The target was a Hint domain-containing protein from Roseobacteraceae. The site was a surface built mostly from loops and short strands, mixing nonpolar side chains, charged ones and exposed backbone. The binder was a 90-residue minibinder that faced it with two helices and the loop between them.

Target sequence: MIARGSKVIIDSARGARRVENLRVGEYVHAPLSGKLCQIKKVYQHVLKLNLGSDWKEHQRPVVVPMLALGKQFPSRSVVVSSSQQIMIAKSQAANRYPVCEWVKASNLPNFGISIEEFPYPEIEYFEIFMSESEMIDVEGIICTSRSSKKVRSVY

Starting binder sequence: MSEKEEEFEEVVEVFKRELEEFLEEPAENQIPRAYRKNKKGLRKFLEFEKKGALKVFKKRLKKKGLYSKEVEKRLEKALDKAIEEVLKRV

A model of the two together, with the target as the first chain:
Amino acid sequence: MIARGSKVIIDSARGARRVENLRVGEYVHAPLSGKLCQIKKVYQHVLKLNLGSDWKEHQRPVVVPMLALGKQFPSRSVVVSSSQQIMIAKSQAANRYPVCEWVKASNLPNFGISIEEFPYPEIEYFEIFMSESEMIDVEGIICTSRSSKKVRSVY
Amino acid sequence: MSEKEEEFEEVVEVFKRELEEFLEEPAENQIPRAYRKNKKGLRKFLEFEKKGALKVFKKRLKKKGLYSKEVEKRLEKALDKAIEEVLKRV
Repeated sequence: MIARGSKVIIDSARGARRVENLRVGEYVHAPLSGKLCQIKKVYQHVLKLNLGSDWKEHQRPVVVPMLALGKQFPSRSVVVSSSQQIMIAKSQAANRYPVCEWVKASNLPNFGISIEEFPYPEIEYFEIFMSESEMIDVEGIICTSRSSKKVRSVY
Repeated sequence: MSEKEEEFEEVVEVFKRELEEFLEEPAENQIPRAYRKNKKGLRKFLEFEKKGALKVFKKRLKKKGLYSKEVEKRLEKALDKAIEEVLKRV
């Protein structure tokens, strides 16, 4: 899940829109493939911690600080849920073979990437659904999205 | 320019750019609406952003063997100045 205010790349010229302003029928630019993918659904989650409560594990906000993933990126901090999958370069230090790996945001420190805990007891998240689980570009961070395809209904 | 100074200038540049973008779009999205109402809530957010930037800088320079507490304090002062300049404009 992607926090409110995160900028999503919407075209090949790296035009961006905040995730809360994306609408069904609009397009996002999938990194690597270069496809324009049509949004089929956008789901909003407004989460608030009760006094003395803690986040559910999958909903815990993770902050990826500015510059945490490399030179010039992200250009500002990006907040995602702990379970949000983010693409990283597997051999970032070696650069022998550019191998990419999907990593949960909460596991980024295992790959030498700094994260912070979100300091507020409330957050607005967004989930983007397309026909297939396409990649999205969030502030330069390559993230997974969701598929709008339903499991076949059995009456 | 030394490698250390390149890293320093990058952090200052990116941080200042973030702060300018924040001023242009104050309907801020990473700060819950309840905390955007006054300078105190905004200061808390900017201090948190500074903490993240300093953490990344420290890690980068340590990896290169270029880290010192003196250069970190110098960066912190530069980021604090940028924060105060933004808070005057709000």

The structures were all computed, and every effect on binding was a judgment from a model's view of the interface, with nothing measured. Each candidate was made from the baseline, the best design so far, and compared with it. All changes were to the binder.

## Candidate 1: F15W, R33L, V56I

Combining F15W, R33L and V56I gave a large predicted loss. In the baseline, Phe15 on the first helix lay against the target's Met66, Val56 on the second touched target residues Pro65, Leu67 and Ala68, and the loop's Arg33 sat near the target's like-charged Arg4. The candidate could not be placed reliably. Bulkier side chains at 15 and 56 may have crowded the interface, but no single change could be blamed.

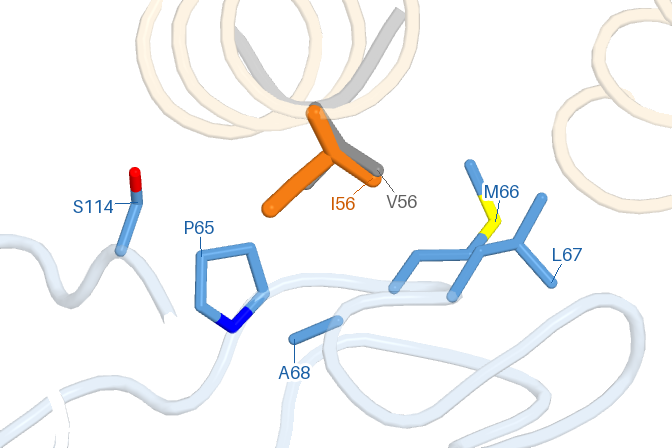
V56I beside target residues Pro65, Met66, Leu67 and Ala68, with the old side chain gray, the new one orange and the target's residues blue. These views use one predicted model apiece and draw its polar contacts as dashes; the text follows the consensus of the predictions, so the two can differ.

## Candidate 2: R33E, F48E

With R33E and F48E, predicted binding was much weaker. Glutamate at 33 could in principle have attracted the target's Arg4. However, Phe48 on the second helix had rested on the target's Val63, Glu116 and Pro119, where an acid would probably give up nonpolar contact and meet a like charge. No dependable complex emerged to check either idea.

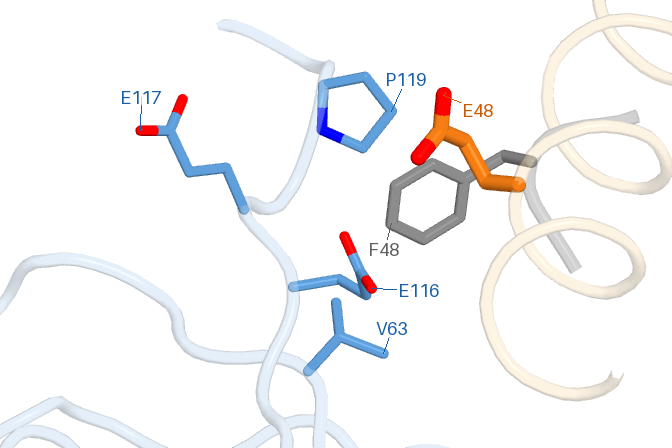
F48E with target residues Val63, Glu116, Glu117 and Pro119.

## Candidate 3: R33F, Y35V, A53F

R33F, Y35V and A53F together brought a large predicted loss, and the binding mode became uncertain. The loop's Tyr35 had covered the target's Tyr120, Pro121 and Glu122, a span valine would struggle to match. Ala53 on the second helix had sat against the target's Met66, perhaps with too little room for a ring. Neither effect could be separated from replacing Arg33.

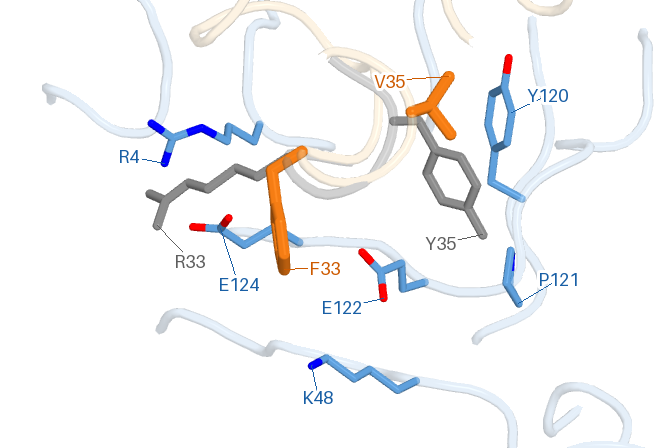
R33F and Y35V near target residues Arg4, Tyr120, Pro121, Glu122 and Glu124.

## Candidate 4: F15Y

F15Y alone made predicted binding far weaker. It added only a hydroxyl to the ring that met the target's Met66, yet the model could no longer settle on a complex. A plausible reading was that this nonpolar spot had no room or hydrogen-bond partner for the extra group.

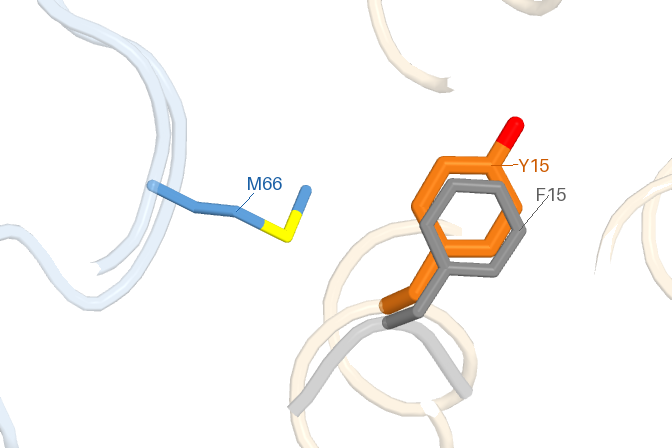
F15Y next to the target's Met66.

## Candidate 5: F15W, R60Y

Pairing F15W with R60Y led to a large predicted loss, with no trustworthy placement. Arg60 on the second helix had hydrogen-bonded to the backbone of the target's Leu67 and Gly70, and tyrosine lacks arginine's multiple donors. Tryptophan also enlarged the ring facing the target's Met66, so either change might have been responsible.

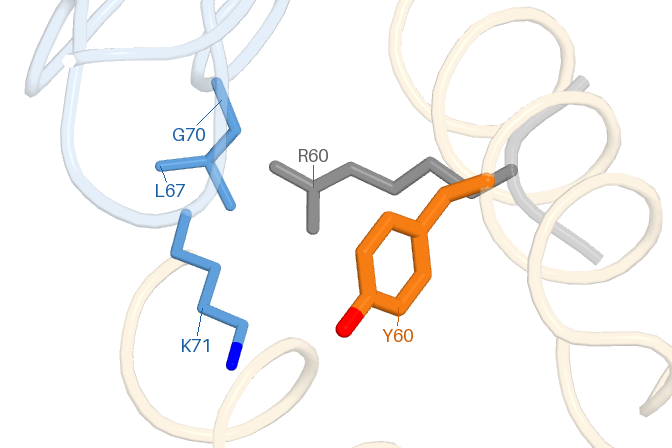
R60Y with target residues Leu67, Gly70 and Lys71.

## Candidate 6: V11R, V14K, F48E

For V11R, V14K and F48E, predicted binding fell a long way. On the first helix, Val11 had touched the target's Leu67, and Val14 its Met66, Leu67 and Ser75. With Phe48 also replaced, three nonpolar contacts became charged at once. Burying charges is costly, which may explain why no convincing complex formed in the model.

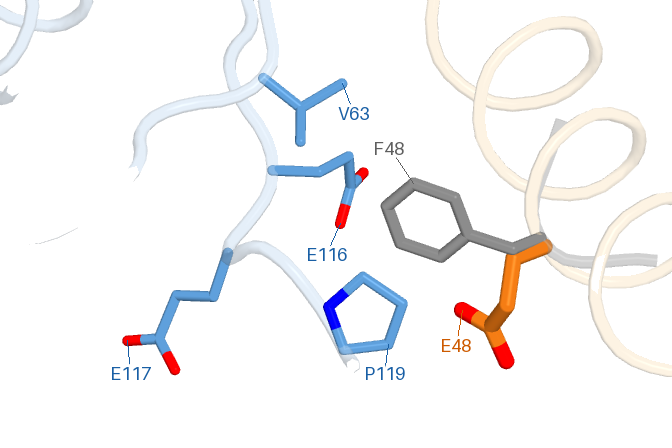
F48E laid onto the earlier design's pose, with target residues Val63, Glu116, Glu117 and Pro119.

## Candidate 7: G52N

The single change G52N produced a large predicted loss. Gly52 on the second helix had only grazed the target's Pro65 and Glu116, and asparagine pressed against both. Meanwhile, the binder's Lys51 lost its salt bridge to that glutamate, Gln30 lost a hydrogen bond to the target's Ser77, and Glu28 came near the target's like-charged Glu20. Glycine had probably let the helix sit close, so filling the gap disturbed other contacts.

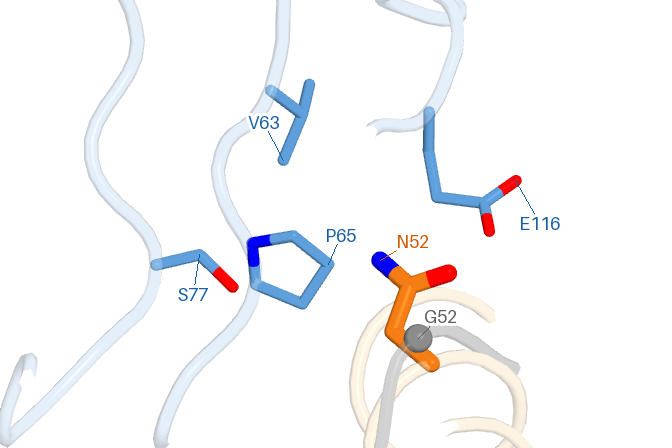
G52N among target residues Val63, Pro65, Ser77 and Glu116.

## Candidate 8: P32A

After P32A, predicted binding was much weaker and the binder's position was unresolved. Pro32 in the loop had nestled against the target's Tyr120 and Glu122. Proline both stacks well on aromatic rings and restricts the backbone, so alanine may have cost contact and loop shape together.

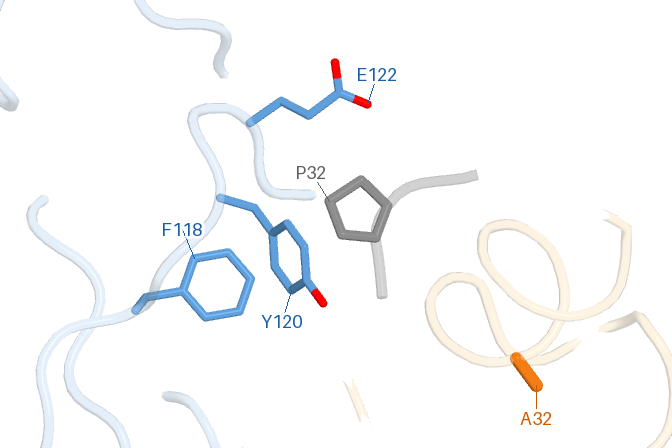
P32A laid onto the earlier design's pose, with target residues Phe118, Tyr120 and Glu122.

## Candidate 9: K44M, F48I

K44M and F48I, both on the second helix, gave a predicted gain. Lys44 had touched only the target's Tyr120, while methionine reached Pro119 as well. Ile48 kept phenylalanine's contacts with the target's Val63, Glu116 and Pro119. An uncharged chain at 44 plausibly suited this ring-lined surface, though the two changes were not separated.

Elsewhere, the binder's Pro32 gained contact with the target's Phe118 and Glu18 bonded to the backbone of the target's Ser77, while Glu10 and Val11 drew back from the target's Leu67. This candidate became the baseline.

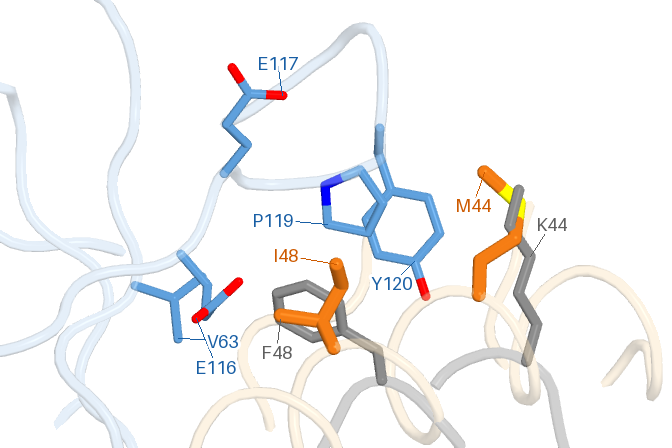
F48I and K44M with target residues Val63, Glu116, Pro119 and Tyr120.

## Candidate 10: A53I, R60Q

Predicted binding was weaker with A53I and R60Q. Isoleucine made fuller contact with the target's Met66 than Ala53 did in the new baseline. However, Arg60 had bonded to the backbone of the target's Leu67, Gly70 and Lys71, and the shorter glutamine only brushed that loop. The missing hydrogen bonds probably outweighed the added packing.

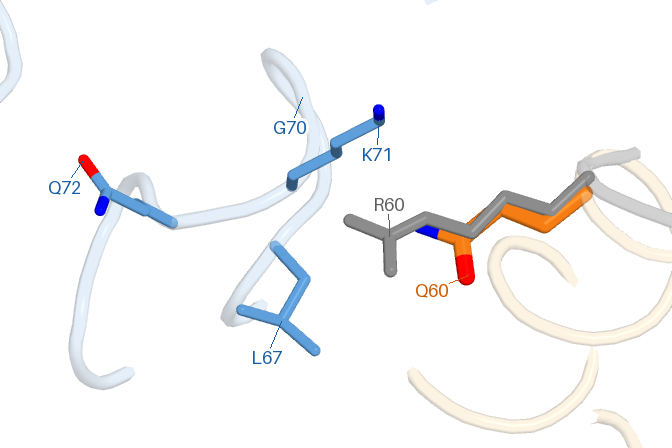
R60Q beside target residues Leu67, Gly70, Lys71 and Gln72.

## Candidate 11: G41A

G41A resulted in a predicted loss. Position 41 on the second helix kept its backbone hydrogen bond to the target's Tyr120. However, the binder's Met44 lost contact with that tyrosine, Phe45 lost its backbone bond to it, and Ile48 left the target's Val63. Even a methyl group seemed enough to unseat this stretch of helix.

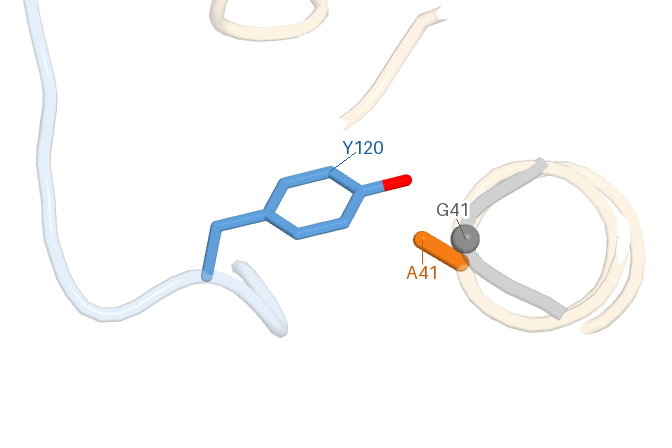
G41A next to the target's Tyr120.

## Candidate 12: E49H, K59R

Making E49H and K59R on the second helix weakened predicted binding. His49 touched the target's Ser77 but lacked the hydrogen bond Glu49 had made to it. Arg59 kept lysine's bond to the backbone of the target's Gly112 and added some packing there. The missing serine bond was a possible cause, but the contacts did not settle it.

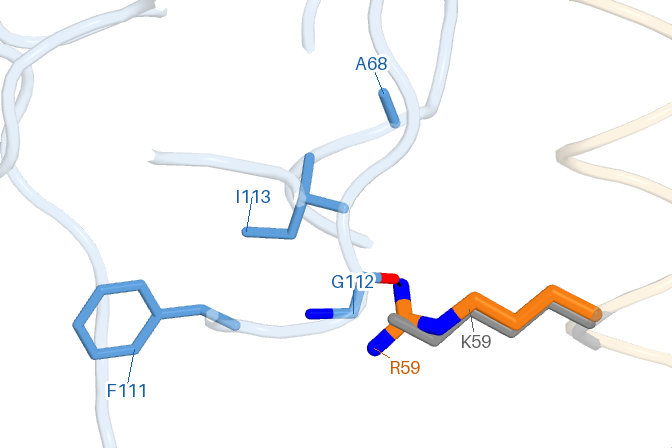
K59R with target residues Ala68, Phe111, Gly112 and Ile113.

## Candidate 13: V14A, A27L, V56A

V14A, A27L and V56A came out as a large predicted loss. Val14 had met the target's Met66 and Leu67, whereas alanine scarcely reached Met66. Ala56 kept the target's Leu67 but lost Ala68. In the binder's loop, Leu27 gave up the backbone hydrogen bond from Ala27 to the target's Arg4. Trimming both valines probably left the nonpolar patch poorly covered, and the loop change may have added to the cost.

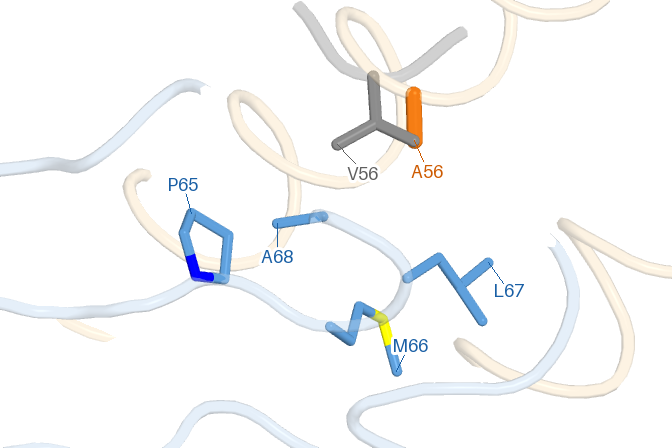
V56A with target residues Pro65, Met66, Leu67 and Ala68.

## Candidate 14: E21I, N29R, I48E

Predicted binding was far weaker for E21I, N29R and I48E. Ile21 on the first helix dropped a salt bridge to the target's Arg76, and Arg29, replacing a loop asparagine that made little contact, brought positive charge near that same arginine. Glu48 kept the target's Pro119 but lost Val63 and sat near Glu116, whose salt bridge with the binder's Lys51 disappeared. The two new like-charge pairings were the likeliest trouble.

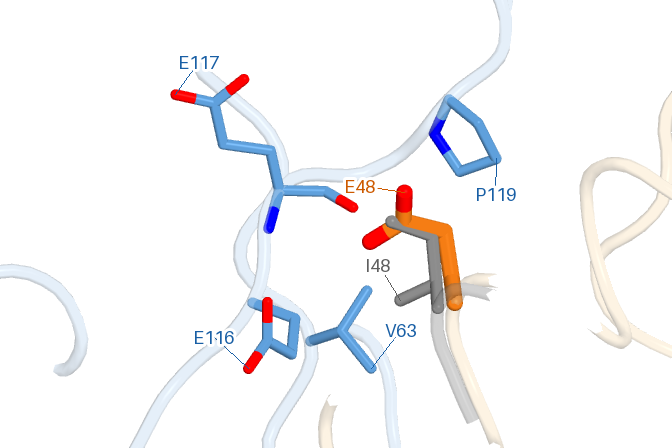
I48E among target residues Val63, Glu116, Glu117 and Pro119.

## Candidate 15: K55E, R60S

K55E with R60S caused a large predicted loss. Lys55 on the second helix had lain against the target's Ser114 and formed a salt bridge with its Glu116, but glutamate hardly reached either. Ser60 made none of arginine's backbone bonds, and the binder's Lys59 also let go of the target's Gly112. This part of the helix appeared to depend on long, positively charged side chains.

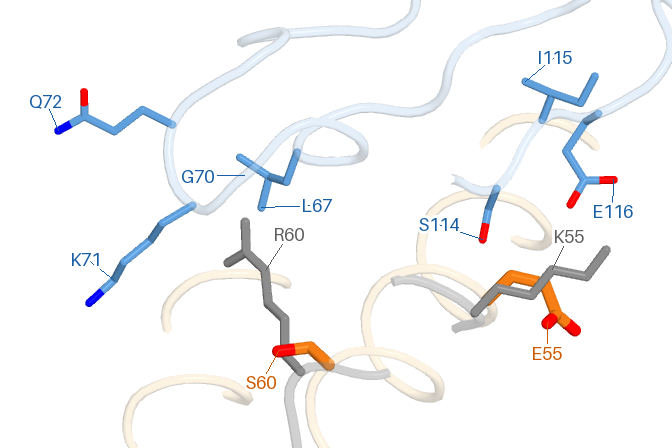
R60S and K55E with target residues Leu67, Gly70, Lys71, Ser114 and Glu116.

## Candidate 16: V11F

With V11F, predicted binding was stronger. Val11 had only skimmed the target's Met66 and Leu67 in this baseline, and the larger ring settled against both, apparently filling spare nonpolar space. The binder's Glu10 and Ala53 also regained contact with that patch. Glu49 traded its hydrogen bond to the target's Ser77 for simple contact, suggesting that bond was dispensable. The change was carried into the baseline.

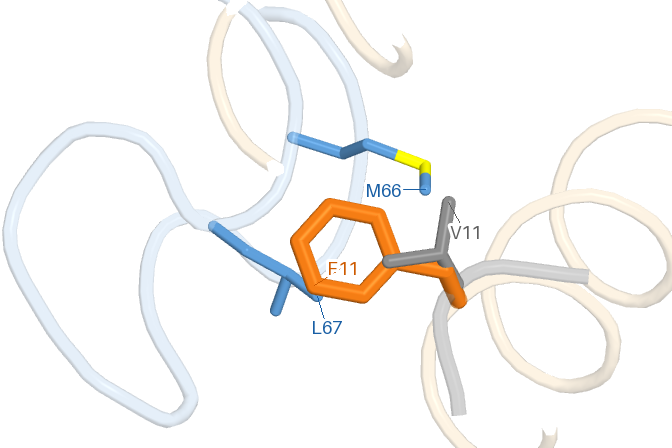
V11F beside target residues Met66 and Leu67.

## Candidate 17: E21L, E28A, K40E

E21L, E28A and K40E yielded a predicted gain. Leu21 gave up glutamate's salt bridges to the target's Lys7 and Arg76, and position 40 on the second helix had no lasting target contact before or after. In the loop, Ala28 still touched the target's Arg18 and added a backbone hydrogen bond to its Arg76. The binder's Gln30 gained bonds to the target's Ser6 and Val79 backbone, plus contact with Val78. A better-seated loop may have outweighed the lost salt bridges, though no change was isolated. All three were kept.

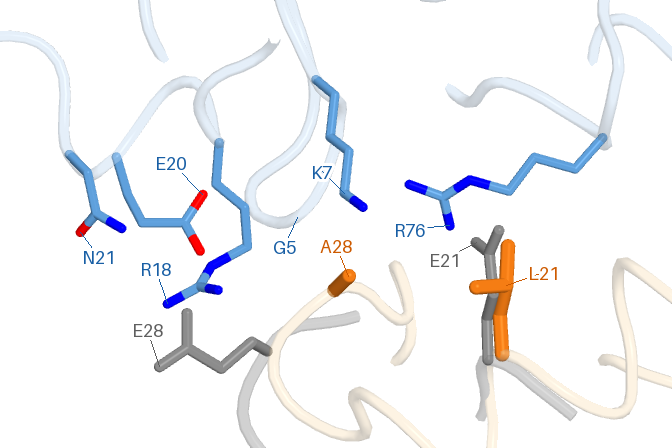
E28A and E21L with target residues Lys7, Arg18, Glu20 and Arg76.

## The design and its target

Candidate 17 was the best overall, carrying V11F, E21L, E28A, K40E, K44M and F48I. Its interface was modelled with confidence, and its predicted binding was much stronger than that of the starting design.

Final binder sequence: MSEKEEEFEEFVEVFKRELELFLEEPAANQIPRAYRKNKEGLRMFLEIEKKGALKVFKKRLKKKGLYSKEVEKRLEKALDKAIEEVLKRV

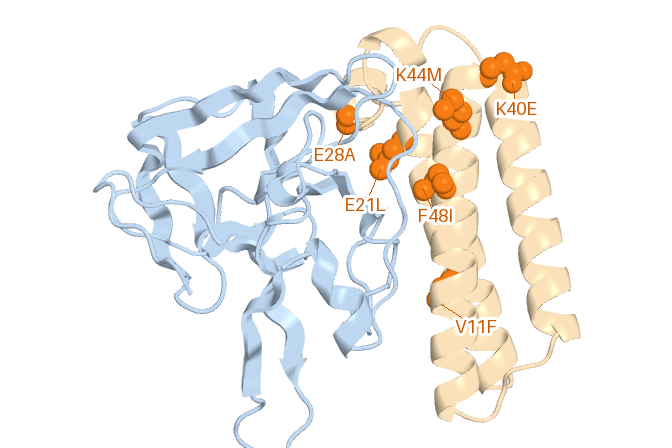
The final complex, with the target pale blue, the binder pale orange and side chains that differ from the start as orange spheres.

The predictions favored close nonpolar coverage of two target patches. The stretch from Pro65 to Ala68 suited binder phenylalanines at 11 and 15 and valines at 14 and 56. The target's Val63 and Phe118 to Glu122 suited the binder's Pro32, Tyr35, Met44, Phe45 and Ile48, with glycines at 41 and 52 apparently letting the second helix approach closely.

Around those patches, the favored design had lysines at 51 and 55 facing the target's Glu116, and long donors at 59 and 60 for the backbone of the target's Gly112, Leu67 and Gly70. The binder's Ala28 and Gln30 held the region from Arg76 to Val79 of the target, while salt bridges from binder position 21 appeared expendable.

The clearest things to avoid in the binder, each a predicted loss on its own, were a hydroxyl on Phe15, alanine in place of Pro32, and side chains added at Gly41 or Gly52. On the weaker evidence of combined changes, the predictions also disfavored acids facing the target's Glu116, replacing the binder's Arg60, and shrinking or charging the residues over the target's Met66 and Leu67.